Student: Which surface does this minibinder cover on its target, a thermonuclease family protein from Rhizobiaceae?

Target: MRTLAFDDAEQRAGGQDSFPVSSIDKATRSKARVYRGHYPVCSFPAARRRNCVIDGDTFYLGGDLIRISDIDAPETHPPRCAREADLGDRATTRLSSLLSAGPFQLVRRGRDLDKYGRRLRIVMRDDRSIGGMLVAEGLARPWTGKRRPWCPNGPST

Starting binder: QLSPEDELDEMDFGLYLLRRMASRDDDDDDDDGNPPPIDPNSPELRRVYYELLSLAREFERLARRRGQRPSRRQRRRFRYLFRKMIRLLRQQ

Here is the predicted structure of the unmutated complex.
């Protein structure tokens, strides 16, 4: 129901396909709302109406759940194995630091919402994707249209 | 001291995660994963999971009625069980 922070201020980048964020028009990004603030790792109960990071590709912003749509990060609630738990915790902490370090914009690519009510957005700082920074550091993977496993022998390993 | 909105936010997050765990539809391009493994040899985890589902259904029924919301006791029970489920899943 609440749409105040995201509806008319966010810019659309194109379809749902994964594509280089460098192709996103600079004029489009300059019109998008700039967000800034502190984004700690979420500690319950203060999540929905506050800014905080759930895991390496999902965070709360002003009551909305944002899914960083150009990447896939390890799950933390719950992780499916020890490797996913470790990488997921590191990705979560890093995303918290990145979002808190300065301003960013949200760019829509494709549909607005997924079936869980998450807003599908690319997070941009200047001409760089924050999701792309996580990928470069080995803490996330580019989203290619389907999820790849993080656990080499399946769940519980 | 927690605000009423903060308590609802934790519950909404727990309900969101529970819905992801219960989902069997994999046609969503942005679906982040499979349901968590429920160990067949973990009766406690199974009981906790099913009680959480029961509470979630009750909360949904209350939300459809104007002026109805979960009691403080129900919210505390949900929070306790959800945190317990997460601990059990991480310990597998």
């Amino acid at each position: 129901m609440r749409t105040l922070a995201f509806d008319d201020a966010e810019q659309r980048a194109g379809g749902q396909d994964s594509f280089p964020v460098s192709s996103i028009d600079k004029a489009t990004r300059s019109k998008a709302r700039v967000y800034r603030g502190h984004y700690p790792v979420c500690s319950f109960p203060a999540a929905r109406r506050r800014n905080c990071v759930i895991d390496g590709d999902t965070f709360y912003l002003g009551g909305d759940l944002i899914r960083i749509s150009d990447i896939d990060a390890p799950e933390t609630h719950p992780p499916r194995c020890a490797r996913e738990a470790d990488l997921g915790d590191r990705a979560t902490t890093r995303l918290s630091s990145l979002l808190s370090a300065g301003p960013f914009q949200l760019v829509r690519r494709g549909r607005d919402l997924d079936k869980y009510g998450r807003r599908l957005r690319i997070v941009m700082r200047d001409d760089r994707s924050i999701g792309g920074m996580l990928v470069a550091e080995g803490l996330a993977r580019p989203w290619t249209g389907k999820r790849r496993p993080w656990c080499p022998n399946g769940p519980s390993t | 001291q927690l605000s009423p909105e903060d308590e609802l936010d934790e519950m909404d997050f727990g309900l969101y995660l529970l819905r992801r765990m219960a989902s069997r539809d994999d046609d969503d391009d942005d679906d982040d994963g499979n349901p968590p493994p429920i160990d067949p040899n973990s009766p406690e985890l199974r009981r906790v999971y099913y009680e959480l589902l029961s509470l979630a259904r009750e909360f949904e029924r209350l939300a459809r009625r104007r002026g109805q919301r979960p009691s403080r006791r129900q919210r505390r029970r949900f929070r306790y069980l959800f945190r317990k489920m997460i601990r059990l899943l991480r310990q597998q």

Tutor: Mostly loops, with a few strand residues. The target offers a hydrophobic patch around Phe44, Ile54 and Tyr60, and a basic stretch including Arg111, Lys115 and Arg118. All structures and binding effects here are computed, not measured. Each mutant changes the baseline, our best binder so far.

Student: Binder Asp30, in a loop, forms a salt bridge with target Arg111. What does p.Asp30Trp do to affinity?

Tutor: It raises predicted affinity greatly, and becomes the baseline. Trp30 lies against target Arg67, Ser69, Arg111, Leu120 and Trp143. Burying a broad ring probably outweighs the lost salt bridge.

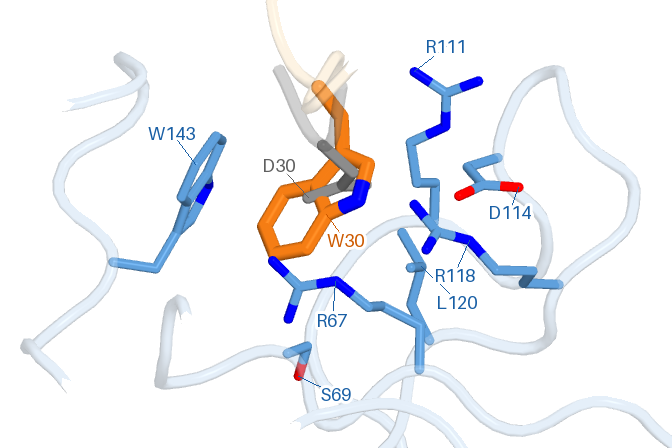
Binder p.Asp30Trp near target Arg111, Leu120 and Trp143, with the old side chain gray, the new orange and target residues blue. These views use one predicted model apiece and draw its polar contacts as dashes; some don't hold up in repeat predictions, and the text doesn't count them.

Student: Binder Tyr16, in helix 1, touches target Leu65, Tyr116 and Arg118, hydrogen bonding to the last. Binder Ser23 hydrogen bonds to target Lys115 and Tyr116. Is binding preserved, improved or reduced following p.Tyr16Met with p.Ser23Asp?

Tutor: Sharply reduced, in the prediction. Met16 loses Leu65 and the hydrogen bond, while Asp23 pairs with Lys115 and keeps Tyr116. The missing aromatic ring may matter, but either change could be responsible.

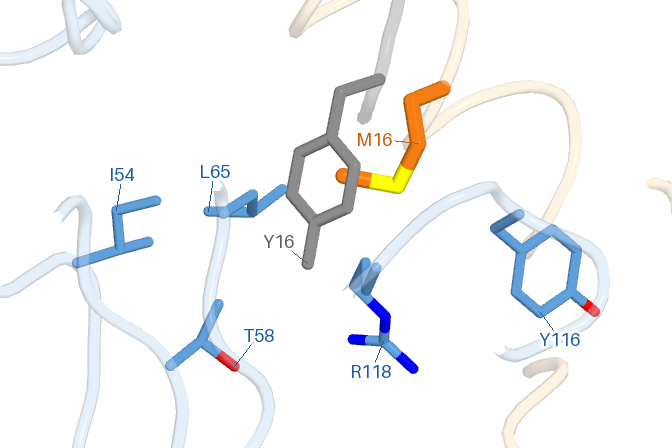
Binder p.Tyr16Met near target Leu65, Tyr116 and Arg118.

Student: Binder Gly33 hydrogen bonds through its backbone to target Arg147; binder Asn41 has no lasting contact. After p.Gly33Asp with p.Asn41Arg, does it bind more or less avidly?

Tutor: Far less avidly, the model suggests, and no reliable arrangement emerges. Another acid directly beside binder Asp32 might disturb the loop, though the two changes can't be separated here.

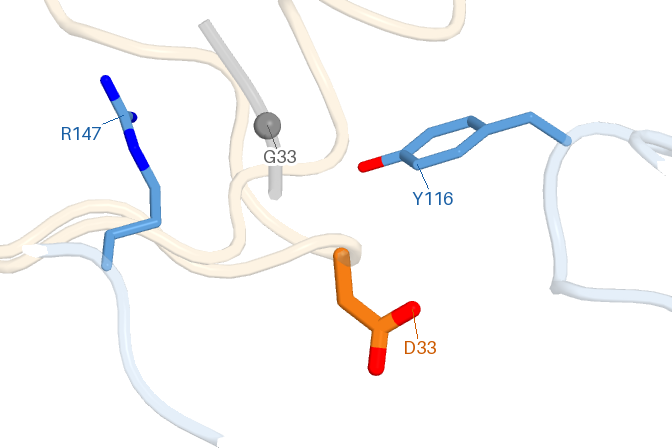
Binder p.Gly33Asp, overlaid on the earlier pose, near target Tyr116 and Arg147.

Student: Binder loop residues Asp27 and Ile38 make no consistent target contact. What do p.Asp27Gly and p.Ile38Leu together do to affinity?

Tutor: They raise predicted affinity, and both enter the baseline. Neither new residue holds the target, but binder Asp32 gains a backbone hydrogen bond to target Arg147, and binder Phe82 meets target Phe44. The benefit may be indirect, through the loop's shape.

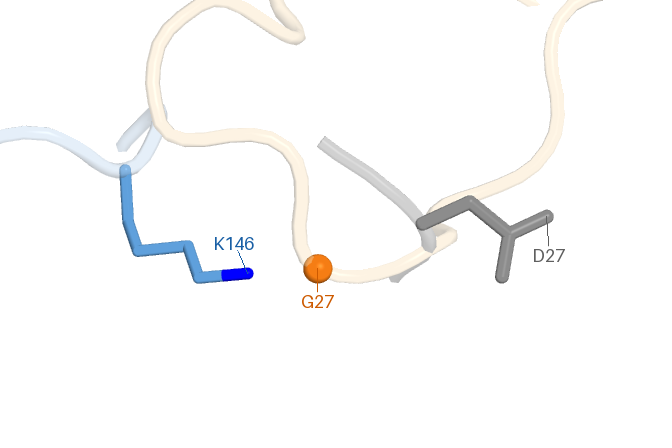
Binder p.Asp27Gly near target Lys146.

Student: Binder Ile86, in helix 3, also lacks a steady contact. Is binding preserved, improved or reduced following p.Ile86Ser?

Tutor: Preserved, as modelled, so the baseline stays. Ser86 doesn't engage the target either. The newly gained Arg147 and Phe44 contacts disappear, apparently at little cost.

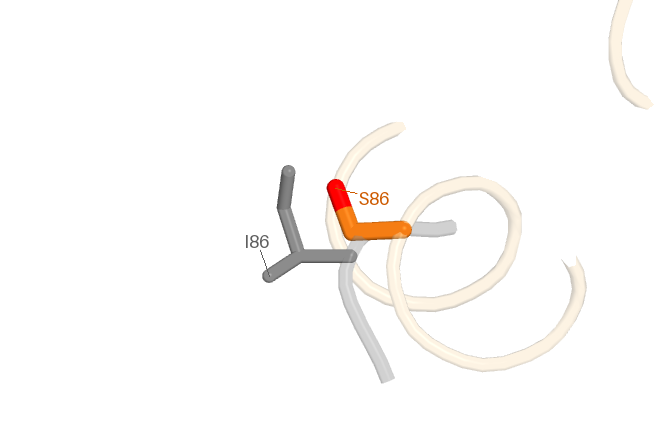
Binder p.Ile86Ser, with no target residue close enough to draw.

Student: Binder Glu10 rests against target Phe44 and Pro45, and binder Tyr16 against target Leu65 and Arg118. After p.Glu10Arg with p.Tyr16Gly, is binding more or less avid?

Tutor: Much less avid, by prediction, with no dependable placement. Glycine removes the ring and tends to loosen helices, while arginine brings positive charge toward a basic target. Either could hurt.

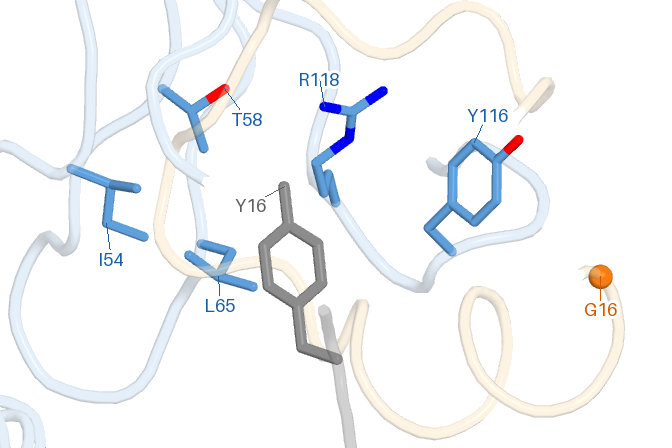
Binder p.Tyr16Gly, overlaid on the earlier pose, near target Leu65, Tyr116 and Arg118.

Student: Binder Asp12, in helix 1, pairs with target Arg49, and binder Ser23 hydrogen bonds to target Lys115 and Tyr116. What do p.Asp12Pro and p.Ser23Gly do to affinity?

Tutor: They lower predicted affinity steeply. Neither replacement keeps hold of the target. Proline may also distort the helix, and glycine has no hydroxyl to offer, so both are suspects.

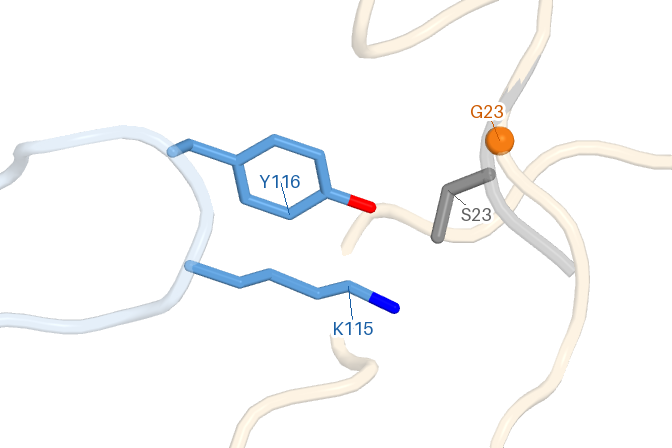
Binder p.Ser23Gly near target Lys115 and Tyr116.

Student: Binder Asp6 only grazes target Pro45 and Arg48, while binder Asp26 forms a salt bridge with target Lys115. Is binding preserved, improved or reduced following p.Asp6Gln with p.Asp26Trp?

Tutor: Heavily reduced, computationally, and the binder's position becomes uncertain. Both changes remove negative charge facing basic residues, a plausible cause, although tryptophan's bulk could contribute.

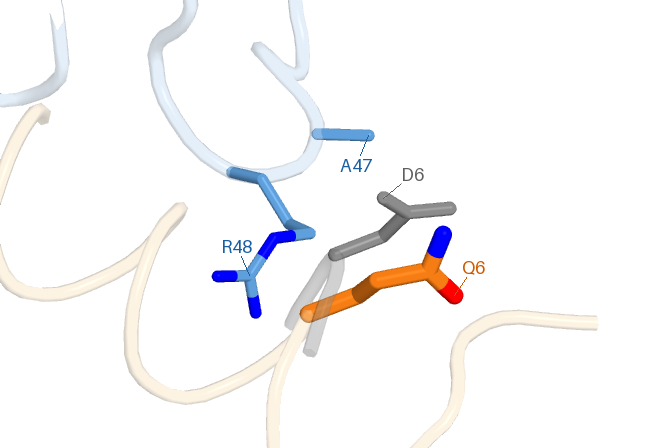
Binder p.Asp6Gln near target Ala47 and Arg48.

Student: Binder Asp32 pairs with target Arg67, Arg118 and Arg147, but sits near target Asp57, Asp72, Glu75 and Asp114. Binder Gly33's backbone bonds to target Tyr116. After p.Asp32Gly with p.Gly33Asp, is binding more or less avid?

Tutor: More avid, the prediction says, and both join the baseline. The pose shifts: Asp33 takes over those arginines and touches target Trp143, while Gly32 bonds backbone to backbone with Arg147. Asp33 remains near Asp72 and Asp114 but avoids the other acids, which may ease repulsion. Given the earlier Asp33 mutant, moving the charge seems better than doubling it, though other residues differ too.

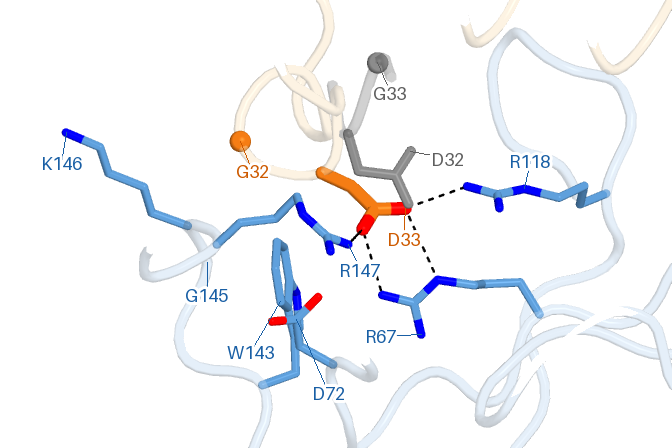
Binder p.Asp32Gly and p.Gly33Asp, with the old binder overlaid on the new pose, near target Arg67, Arg118 and Arg147.

Student: Binder Pro36 makes a backbone hydrogen bond to target Arg80. What does p.Pro36Tyr do to affinity?

Tutor: It lowers predicted affinity considerably. Tyr36 reaches target His77, Pro78 and Arg80, but the pose moves, and binder Met21 loses Pro78 while binder Asp31 trades target Lys115 for Arg118. Proline's rigidity may help position this loop.

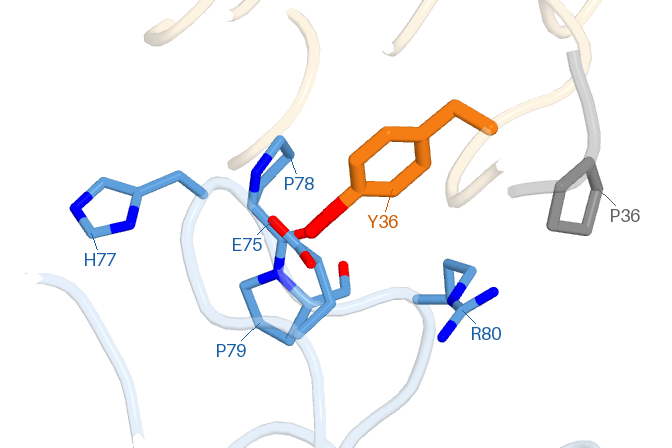
Binder p.Pro36Tyr, with the old binder overlaid on the new pose, near target His77, Pro78 and Arg80.

Student: Binder Asp12 still has its salt bridge to target Arg49. Is binding preserved, improved or reduced following p.Asp12Ser?

Tutor: Greatly reduced, according to the model, which finds no convincing complex. Neither serine nor the earlier proline supplies a negative charge, so that bridge probably anchors helix 1.

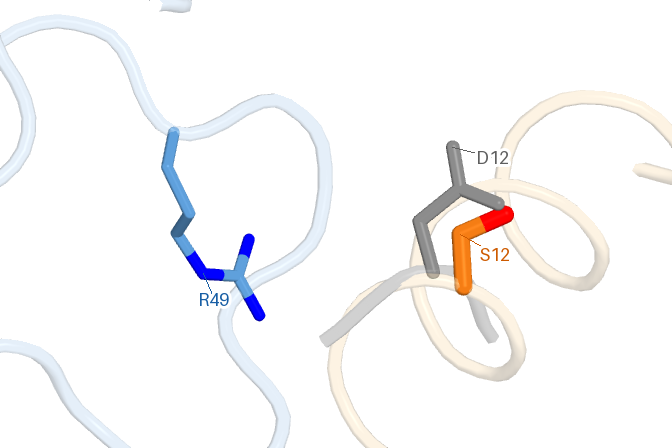
Binder p.Asp12Ser near target Arg49.

Student: Binder Ser23 now just brushes target Tyr116. After p.Ser23Asp alone, is binding more or less avid?

Tutor: Far less avid, as predicted. Asp23 gains a salt bridge with target Lys115 and a hydrogen bond to Tyr116. But the pose shifts, and binder Arg24 and Asp26 lose Lys115, while binder Asp28 loses target Arg111. The new acid may compete with its neighbors, and could have hurt the Met16 mutant too.

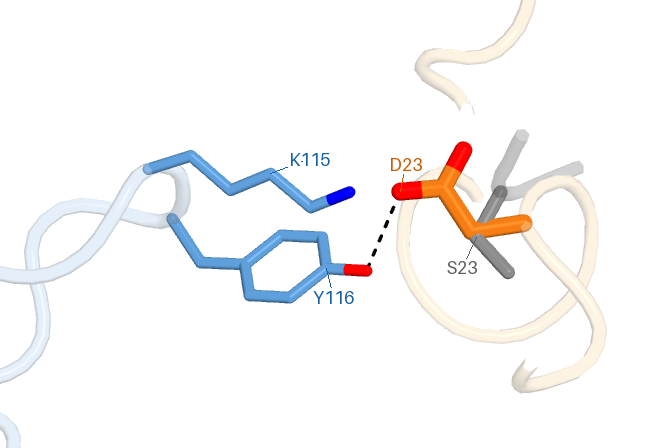
Binder p.Ser23Asp near target Lys115 and Tyr116.

Student: Binder Glu10 touches target Pro45; binder Arg90, in helix 3, has no stable contact. What do p.Glu10Phe and p.Arg90Ala do to affinity?

Tutor: They lower predicted affinity substantially. Phe10 meets target Phe44 as well as Pro45, while Ala90 stays unengaged. The pose shifts, and binder Arg24 and Asp28 lose contacts with target Lys115. The contacts don't show which change is responsible.

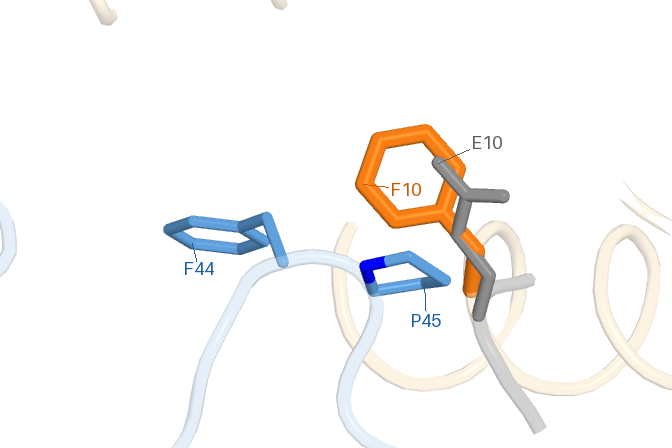
Binder p.Glu10Phe near target Phe44 and Pro45.

Student: Binder loop residues Asn41 and Arg69 have no persistent contacts. Is binding preserved, improved or reduced following p.Asn41Arg with p.Arg69Pro?

Tutor: Preserved, in the model, and the baseline stands. Neither replacement engages the target, which probably explains the tolerance. It also suggests that Arg41 wasn't the main problem in its earlier pairing with Asp33.

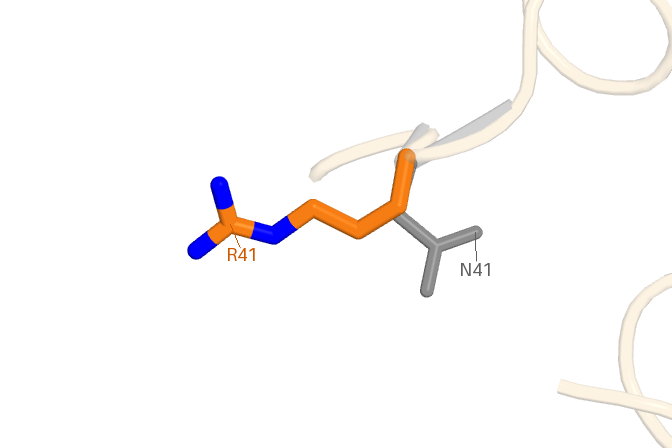
Binder p.Asn41Arg, with the old binder overlaid on the new pose and no target residue close enough to draw.

Student: Binder Tyr16 lies against target Leu65, Tyr116 and Arg118, hydrogen bonding to that arginine. After p.Tyr16Arg, is binding more or less avid?

Tutor: Much less avid, it's predicted, with no trustworthy pose. Arginine would put positive charge beside Arg118. Like methionine and glycine, it also lacks the aromatic ring and hydroxyl that seem to suit this site.

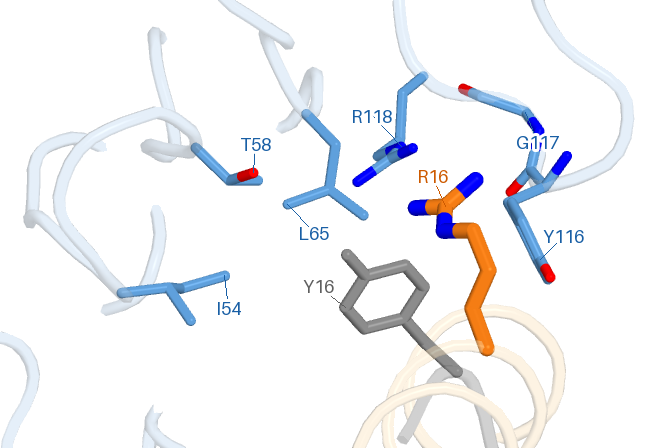
Binder p.Tyr16Arg, overlaid on the earlier pose, near target Leu65, Tyr116 and Arg118.

Student: Which design comes out best overall?

Tutor: The one carrying p.Asp27Gly, p.Asp30Trp, p.Asp32Gly, p.Gly33Asp and p.Ile38Leu. Its interface is confidently modelled, and it is predicted to bind far better than the start.

Final binder: QLSPEDELDEMDFGLYLLRRMASRDDGDDWDGDNPPPLDPNSPELRRVYYELLSLAREFERLARRRGQRPSRRQRRRFRYLFRKMIRLLRQQ

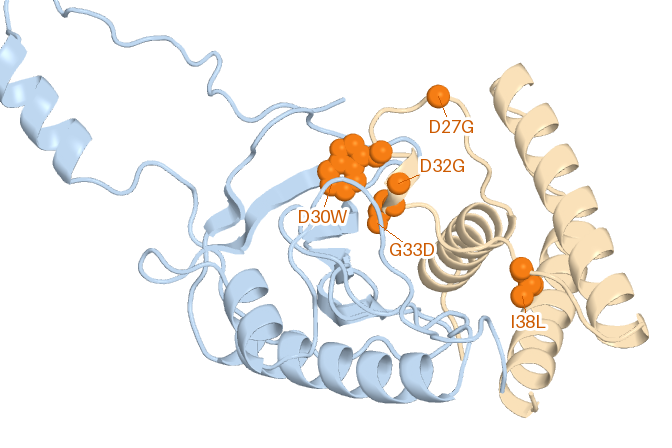
The final complex, with the target pale blue, the binder pale orange and side chains that differ from the start as orange spheres.

Student: So what does this target want from a binder?

Tutor: The predictions favor aromatic anchors with well-placed acids. Binder Trp30 covers target Leu120 and Trp143, and binder Tyr16 fits against target Leu65, Tyr116 and Arg118. Binder Phe13, never varied, covers the hydrophobic patch.

Among the binder's acids, they favor Asp12 facing target Arg49, Asp26 facing target Lys115, and Asp33, preceded by glycine, among target Arg67, Arg118 and Arg147.

They disfavor removing the charge at binder position 12, replacing Tyr16 with a nonaromatic residue, adding an acid at 23, or trading Pro36 for a bulky ring. Extra contacts are worth little if they dislodge those already in place.